# Antibody loops against a SPOR domain-containing protein

The target was a SPOR domain-containing protein from Cellvibrionaceae.

Target sequence: MQATIVYGFDSAQVASRFLNRVRASDFRGVKASFRQGGTQVRIVYPLAELDGYDSTCADLDELASALDGIEISHQ

Starting antibody Fv, with each chain numbered sequentially: VH: EVQLVESGGGLVQPGGSLRLSCAASGYTVDTRSTNWVRQAPGKGLEWVGRINLTLGSEQYSGKFKGRFTISADTSKNTAYLQMNSLRAEDTAVYYCARPQRLNRFQKLVWGQGTLVTVSS VL: DIQMTQSPSSLSASVGDRVTITCRSSQSLASGENDAQLEWYQQKPGKAPKLLIYKIHILASGVPSRFSGSGSGTDFTLTISSLQPEDFATYYCFQLLFHPYTFGQGTKVEIK

Predicted structure:
Amino acid sequence: MQATIVYGFDSAQVASRFLNRVRASDFRGVKASFRQGGTQVRIVYPLAELDGYDSTCADLDELASALDGIEISHQ
Amino acid sequence: EVQLVESGGGLVQPGGSLRLSCAASGYTVDTRSTNWVRQAPGKGLEWVGRINLTLGSEQYSGKFKGRFTISADTSKNTAYLQMNSLRAEDTAVYYCARPQRLNRFQKLVWGQGTLVTVSS
Amino acid sequence: DIQMTQSPSSLSASVGDRVTITCRSSQSLASGENDAQLEWYQQKPGKAPKLLIYKIHILASGVPSRFSGSGSGTDFTLTISSLQPEDFATYYCFQLLFHPYTFGQGTKVEIK
């Protein structure tokens, strides 16, 4: 199954830095695209069934948080 | 354990200057932004601004831009709020706060605040 | 700047009462297909604020289920379904979609 997170950033430049960090990281099966004039990044990633813990989400949240990103949506 | 401790508050005359400190422990100031929020006695909360060393950026509420400057010193693991040209209406408790991420949840971790009193 | 206006400014209620606090923004907080960036904080005297709800309706970790949030566009609501003695506090809404980020002026809840 897949999960989708959208992160929002203060500018398109910051969103681009986030995307570059995601691409430089060892995420498996992650797809990323820009939204809303380039200030938002949509991440689609595979979600394995776990004890309710989503380690991919936790790692993405850490990257976004370092850049003052906020979670716009998570499905 | 993550902690933030504000210091440097006190009594200052109108027109004076004061530098507040936000000492961090349990993390390094260059991995999370530091926000400043103030609260005048009996009044509500007001966001002042933030610094993000990872981004190399500072942002301020327009109300404070030009008088207040946020900085940080990684060697001391401390963020600062430099306040200049202080006015009576700047009397407030000043909090520092930083993001903390848990899976699918984000919150600010707040210090206990430091009181600044601007009075003759 | 976006004005966040809370109503009422204060209220008194008894333990067990349903309490409703509203927050109105001076312009829409809608962000295309995504949830509005609207939070609710609780602050007790002498303490730093505590996050209760984020993204309008999502409870922060450890927050009792008697708290709930709702709303859209410009009108948002915090509800306490059965007021408890420990809920005596001042409550703030906070928008973080547009700079500068702004708080509501607060709603003081007193337990009668």

All structures and effects described here are a model's predictions, plausible but untested by experiment.

## CDR-L1 and CDR-H3

The first design carried light E33→L + light D35→A. Light E33 lay against target R35 and formed a salt bridge with it, while light D35 only grazed target I72. The predicted effect was negative, and the starting sequence was kept. The model could not place this variant reliably. Losing the charge partner of target R35 was a plausible cause, though the two mutations were not tested separately.

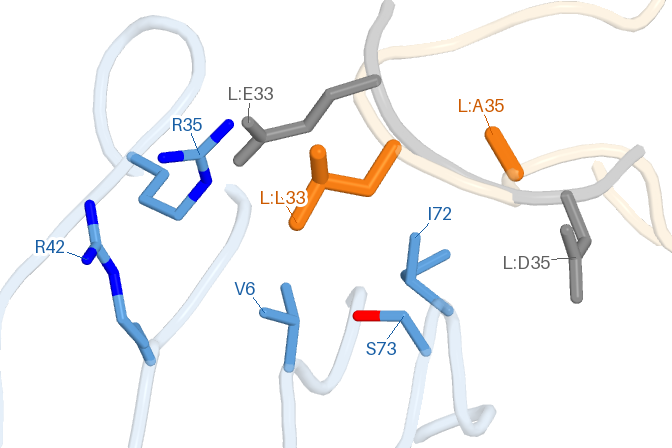
Light E33→L + light D35→A near target R35, I72 and S73, with old side chains in gray, new ones in orange and target residues in blue. Dashes in these pictures mark polar contacts in a single prediction; some don't hold up in repeat predictions, and the text doesn't count them.

Heavy R101→L replaced a CDR-H3 arginine that rested against D61 and S65 on a target helix and paired with the charge of D61. This was expected to enhance affinity, and it became the best design so far. The leucine lay across target D61, E62 and S65. Meanwhile, heavy R104 exchanged its backbone hydrogen bond to target D61 for salt bridges with D61 and E71. Leucine probably covered the helix surface well while leaving the acidic groups to the other arginine.

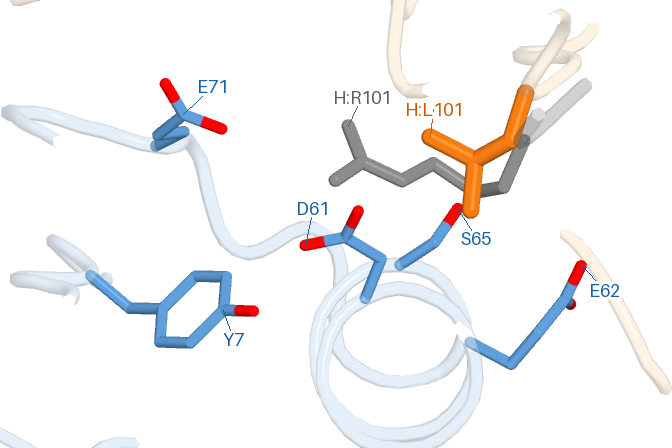
Heavy R101→L beside target D61, E62, S65 and E71.

Next came light Q37→Y in CDR-L1, where the glutamine touched target I70 and hydrogen-bonded to the backbone of E71. Predicted affinity was essentially unchanged, so the glutamine stayed. Tyrosine contacted target I70 and I72 but gave up the hydrogen bond, perhaps an even trade of polar for nonpolar contact.

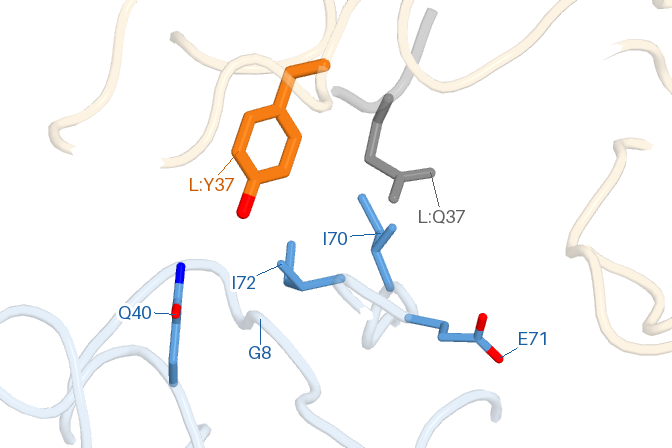
Light Q37→Y next to target I70, E71 and I72.

## CDR-H2 and the other loops

Heavy N52→Y + heavy R104→K changed two loops at once. Heavy N52 hydrogen-bonded to target D68 and the backbone of A66. Heavy R104 lay against target C57 and H74, hydrogen-bonded to H74, and bridged the charges of D61 and E71. The predicted effect was strongly negative, and both mutations were discarded. No dependable binding geometry emerged. Tyrosine may have been too large for the asparagine's site, and lysine lacks arginine's broad hydrogen-bonding head, but either could have been responsible.

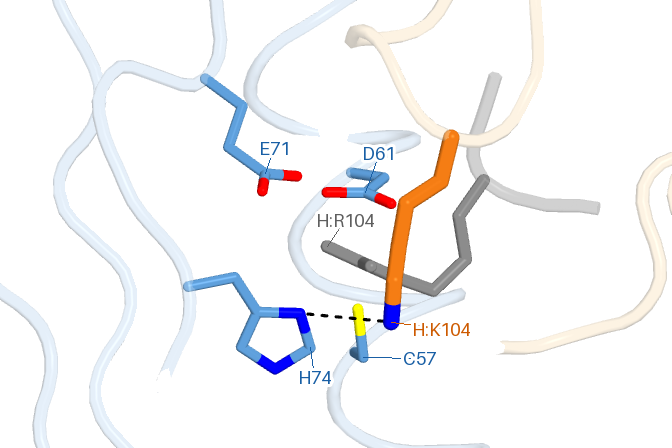
Heavy R104→K among target C57, D61, E71 and H74.

Heavy G56→E added a side chain at a CDR-H2 position that had no persistent contact with the target. The predicted effect was neutral, and the mutation was not retained. The glutamate found no lasting partner either, which probably explained the indifference.

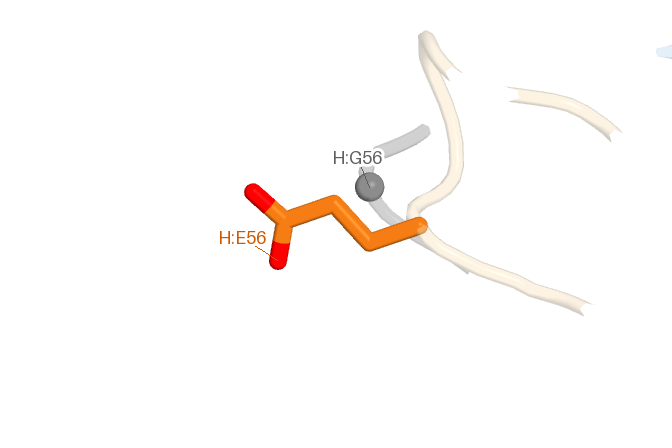
Heavy G56→E, with no target residue close enough to be drawn.

Its neighbor was shortened by heavy L55→A. The leucine had touched target V14, R17 and L67, with a backbone-mediated hydrogen bond to R17. Here the predicted effect was positive, and the alanine was carried forward. It preserved that hydrogen bond and the contacts with target V14 and L67. Heavy N52 now nestled against target D68, and heavy S57 and Q59 gained contacts with target D10, although hydrogen bonds from heavy R32 and T54 were lost. The smaller side chain may have let the loop settle more comfortably.

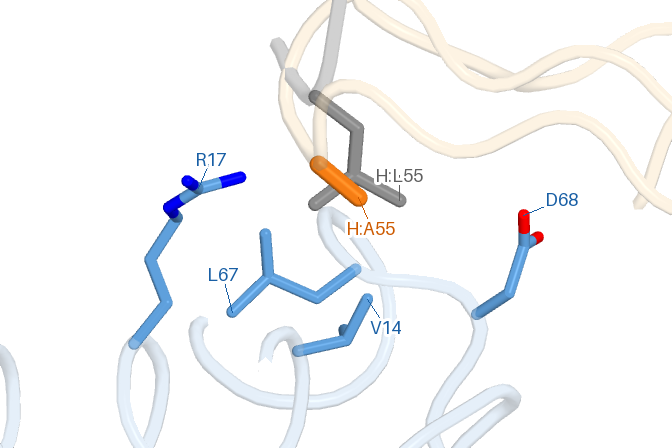
Heavy L55→A facing target V14, R17, L67 and D68.

Light Q37→Y was then tried on this background, where the glutamine contacted target I70 and I72 as well as bonding to the E71 backbone. This time it was expected to reduce affinity, and it was dropped. Tyrosine touched the same isoleucines without the hydrogen bond, while heavy Q106 shifted its own bond from the backbone of target S65 to the side chain. With glutamine already reaching both isoleucines, the ring may have had little to offer in return.

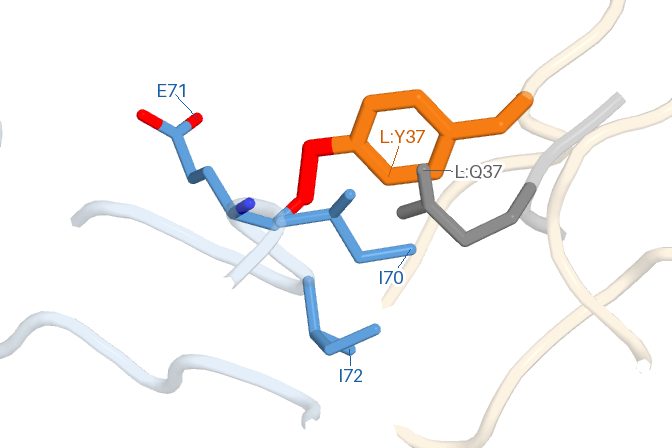
Light Q37→Y alongside target I70, E71 and I72.

## CDR-H3 and its surroundings

Heavy R104→T altered on its own the arginine that spanned target D61 and E71 and leaned on C57 and H74. A large reduction in affinity was predicted, so the arginine remained. Threonine scarcely reached target D61, and heavy Q106 lost its hydrogen bond to the target S65 backbone. The site appeared to need a long, positive side chain able to join the helix to the neighboring strand.

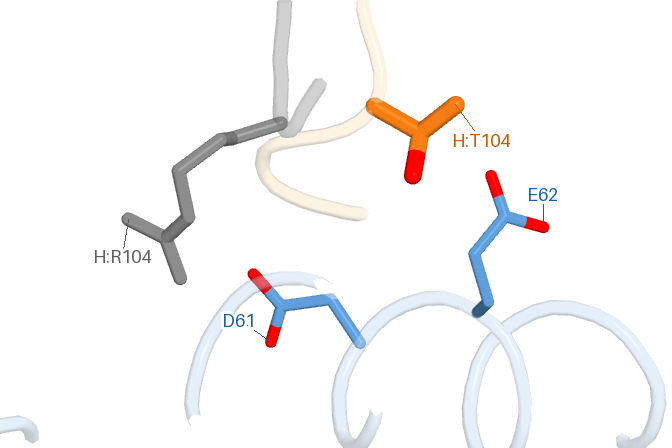
Heavy R104→T near target D61 and E62, with the old binder overlaid on the new pose.

Heavy S33→T + light G32→A each added a methyl group. The CDR-H1 serine hydrogen-bonded to target D68, and the CDR-L1 glycine brushed target R35. The pair was expected to reduce affinity sharply and was set aside. The model gave no trustworthy complex to inspect. Crowding near target D68 or a loss of the loop shape that glycine allowed were both possible explanations.

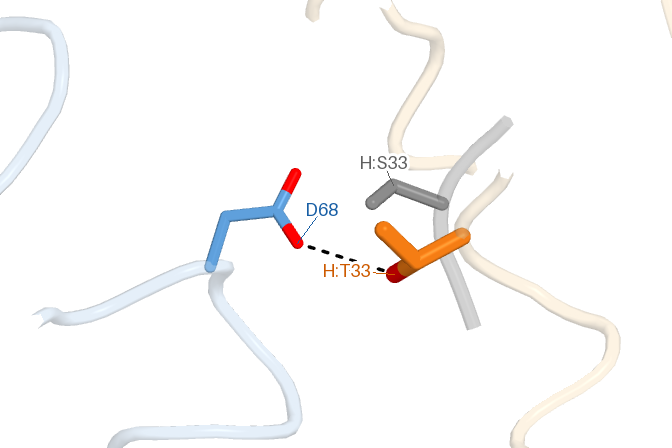
Heavy S33→T beside target D68.

The following design combined heavy P99→G + light L96→F. The CDR-H3 proline made only glancing contact with target D68, while the CDR-L3 leucine sat against target I70. Again the predicted effect was strongly negative, leaving the best design so far in place. The binding mode became uncertain. Glycine could have loosened a loop that proline had braced, or phenylalanine could have overfilled the space by target I70.

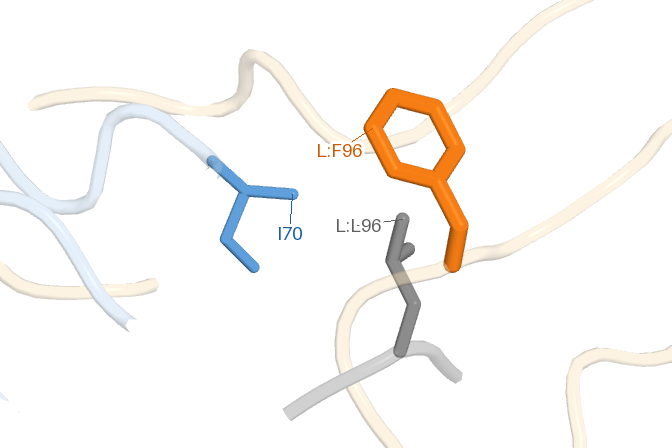
Light L96→F next to target I70.

Back in CDR-H2, heavy T54→L replaced a threonine that touched target L67. The mutation was expected to enhance affinity and was adopted. Leucine reached target R21 and A66 as well as L67, and a backbone-mediated hydrogen bond to R17 returned. Heavy Q106 also moved its hydrogen bond from the backbone of target S65 to that of G69. The longer nonpolar side chain probably made better use of the surface offered by target A66, L67 and the aliphatic stem of R21.

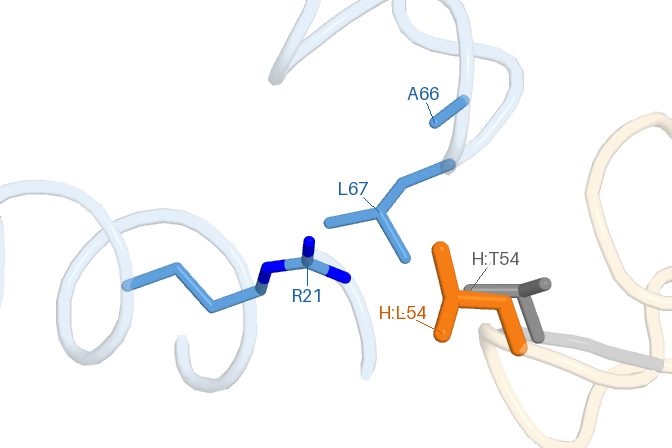
Heavy T54→L among target R21, A66 and L67.

Heavy R104→E reversed the charge of the residue that still engaged target C57, D61, E71 and H74. Its predicted effect was strongly negative, and it went no further. Glutamate held no stable contact with the target. Heavy L101 also lost its packing with target D61, as did light H99 with target D10. Repulsion from target D61 and E71 was likely, although the result with threonine suggested that losing the arginine was costly enough by itself.

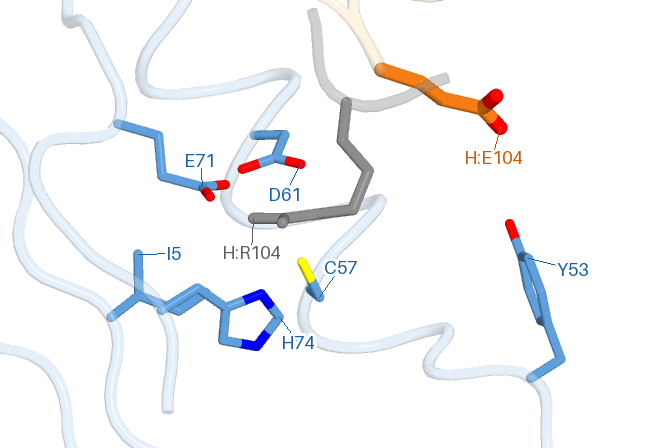
Heavy R104→E with target C57, D61, E71 and H74.

In heavy Q106→N + light D35→I, the glutamine had lain against target S65 and bonded to the G69 backbone, whereas the aspartate had no regular partner. The predicted effect was positive, and both mutations entered the best design so far. Asparagine kept the glutamine's contacts and added a hydrogen bond to target S65. Isoleucine settled against I72 and S73 on the target strand. A better-placed amide and new hydrophobic packing could each have helped, but their shares were unknown.

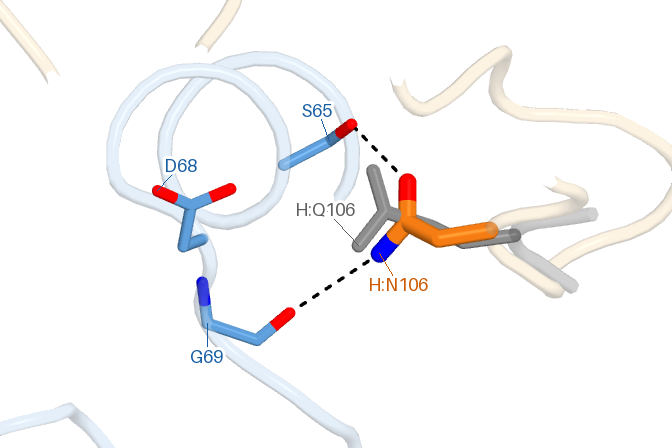
Heavy Q106→N beside target S65, D68 and G69.

## Along the target's helices and strand

Heavy G56→E was tested again in the altered CDR-H2, where the glycine now skimmed target Q13. No real change in affinity was expected, and glycine was kept. The glutamate did lie against target R17 and form a salt bridge with it. That pairing may have been too exposed to repay the cost of displacing water.

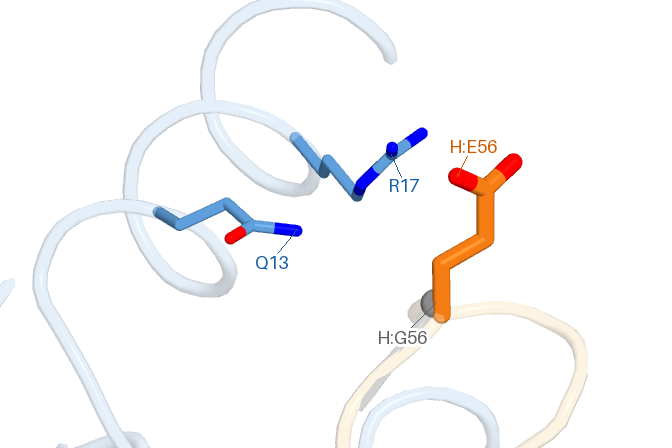
Heavy G56→E near target Q13 and R17.

Heavy G56→E + light Q37→Y then brought two earlier mutations together. The glycine was still marginally in contact with target Q13, and the glutamine touched target I70 and bonded to the E71 backbone. The predicted effect was neutral, so neither was taken forward. Glutamate again paired with target R17, while tyrosine contacted target I70 and E71 and this time preserved the backbone hydrogen bond. The added contacts brought no evident benefit.

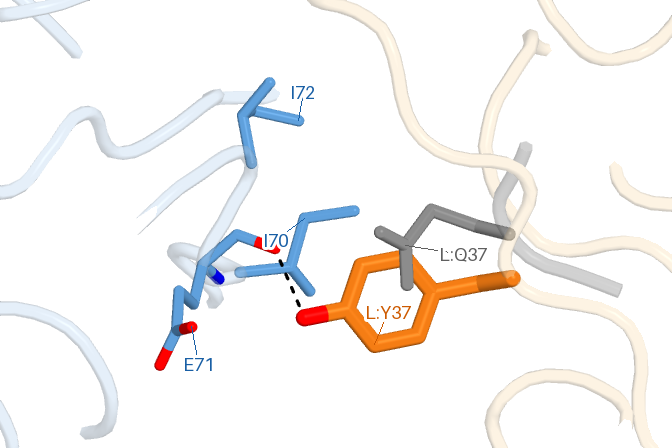
Light Q37→Y against target I70, E71 and I72.

Heavy R32→A truncated a CDR-H1 arginine that formed a salt bridge with target E62. Predicted affinity stayed about level, and the best design so far was unchanged. Alanine made no sustained contact with the target, suggesting that the salt bridge contributed little overall.

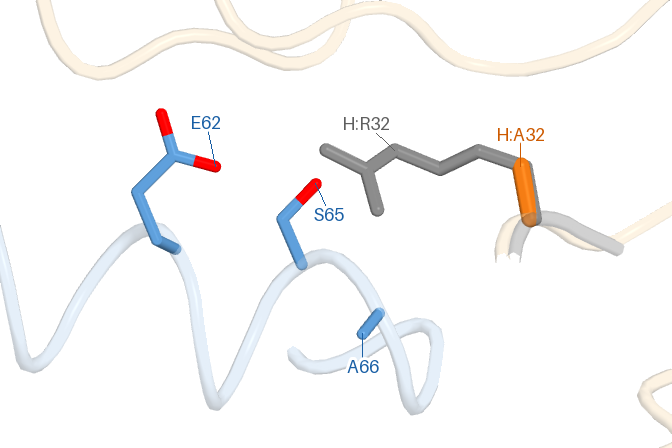
Heavy R32→A opposite target E62, S65 and A66.

Heavy R32→G removed the side chain of that same partner of target E62 altogether. This was expected to reduce affinity, and the arginine was retained. Glycine just touched target A66, and gains elsewhere, between heavy N52, A55 and S57 and target D68, L67 and D10 respectively, did not explain the decline. Since alanine had been tolerated, extra flexibility in CDR-H1 was a likelier cause than the missing charge.

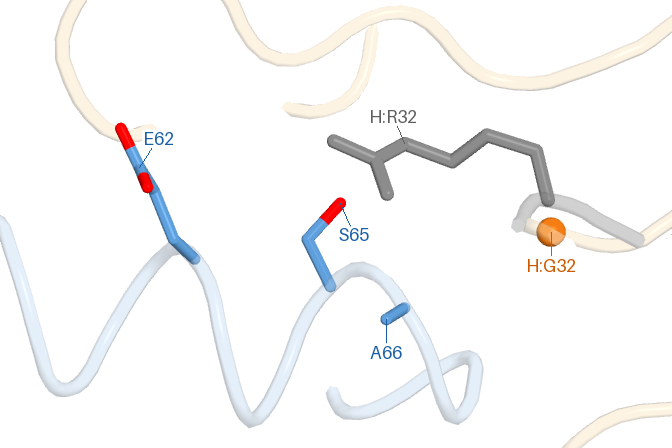
Heavy R32→G opposite target E62, S65 and A66.

## The whole interface

The best design overall carried heavy T54→L + heavy L55→A + heavy R101→L + heavy Q106→N + light D35→I. Its interface was modelled with confidence, and it was expected to enhance affinity greatly over the starting antibody.

Final sequence: VH: EVQLVESGGGLVQPGGSLRLSCAASGYTVDTRSTNWVRQAPGKGLEWVGRINLLAGSEQYSGKFKGRFTISADTSKNTAYLQMNSLRAEDTAVYYCARPQLLNRFNKLVWGQGTLVTVSS VL: DIQMTQSPSSLSASVGDRVTITCRSSQSLASGENIAQLEWYQQKPGKAPKLLIYKIHILASGVPSRFSGSGSGTDFTLTISSLQPEDFATYYCFQLLFHPYTFGQGTKVEIK

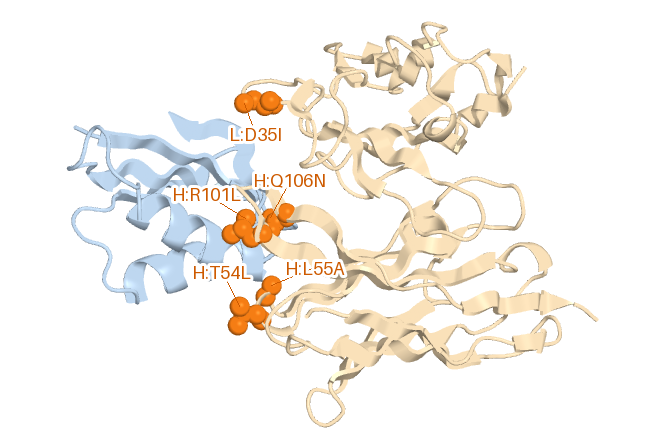
The final complex, with the target in pale blue, the binder in pale orange and side chains that differ from the start as orange spheres.

The predictions most clearly favored arginine at heavy 104, spanning target D61 and E71 and resting against C57 and H74. Around it, they favored leucine at heavy 101 across the helix and leucine at heavy 54 by target R21, A66 and L67, with a small alanine at heavy 55 facing V14. Asparagine at heavy 106, bonding to target S65 and G69, and isoleucine at light 35, against target I72 and S73, were favored as a pair.

A polar network persisted in the final model. Heavy S33, R50 and N52 surrounded target D68, heavy R50 and light H99 engaged target D10, light E33 paired with target R35, and light Q37 and K55 held target E71. Most of these residues were never changed alone, so their individual importance remained uncertain.

The predictions argued against a short or acidic residue at heavy 104 and against glycine at heavy 32. They also urged caution with added bulk near target D68 and I70, though that evidence came largely from paired mutations. Tyrosine at light 37 never helped, and salt bridges to target R17 or E62 made little predicted difference. Overall, the predictions favored one well-placed arginine at the acidic site, surrounded by nonpolar side chains sized to their surfaces and short hydrogen-bonding groups.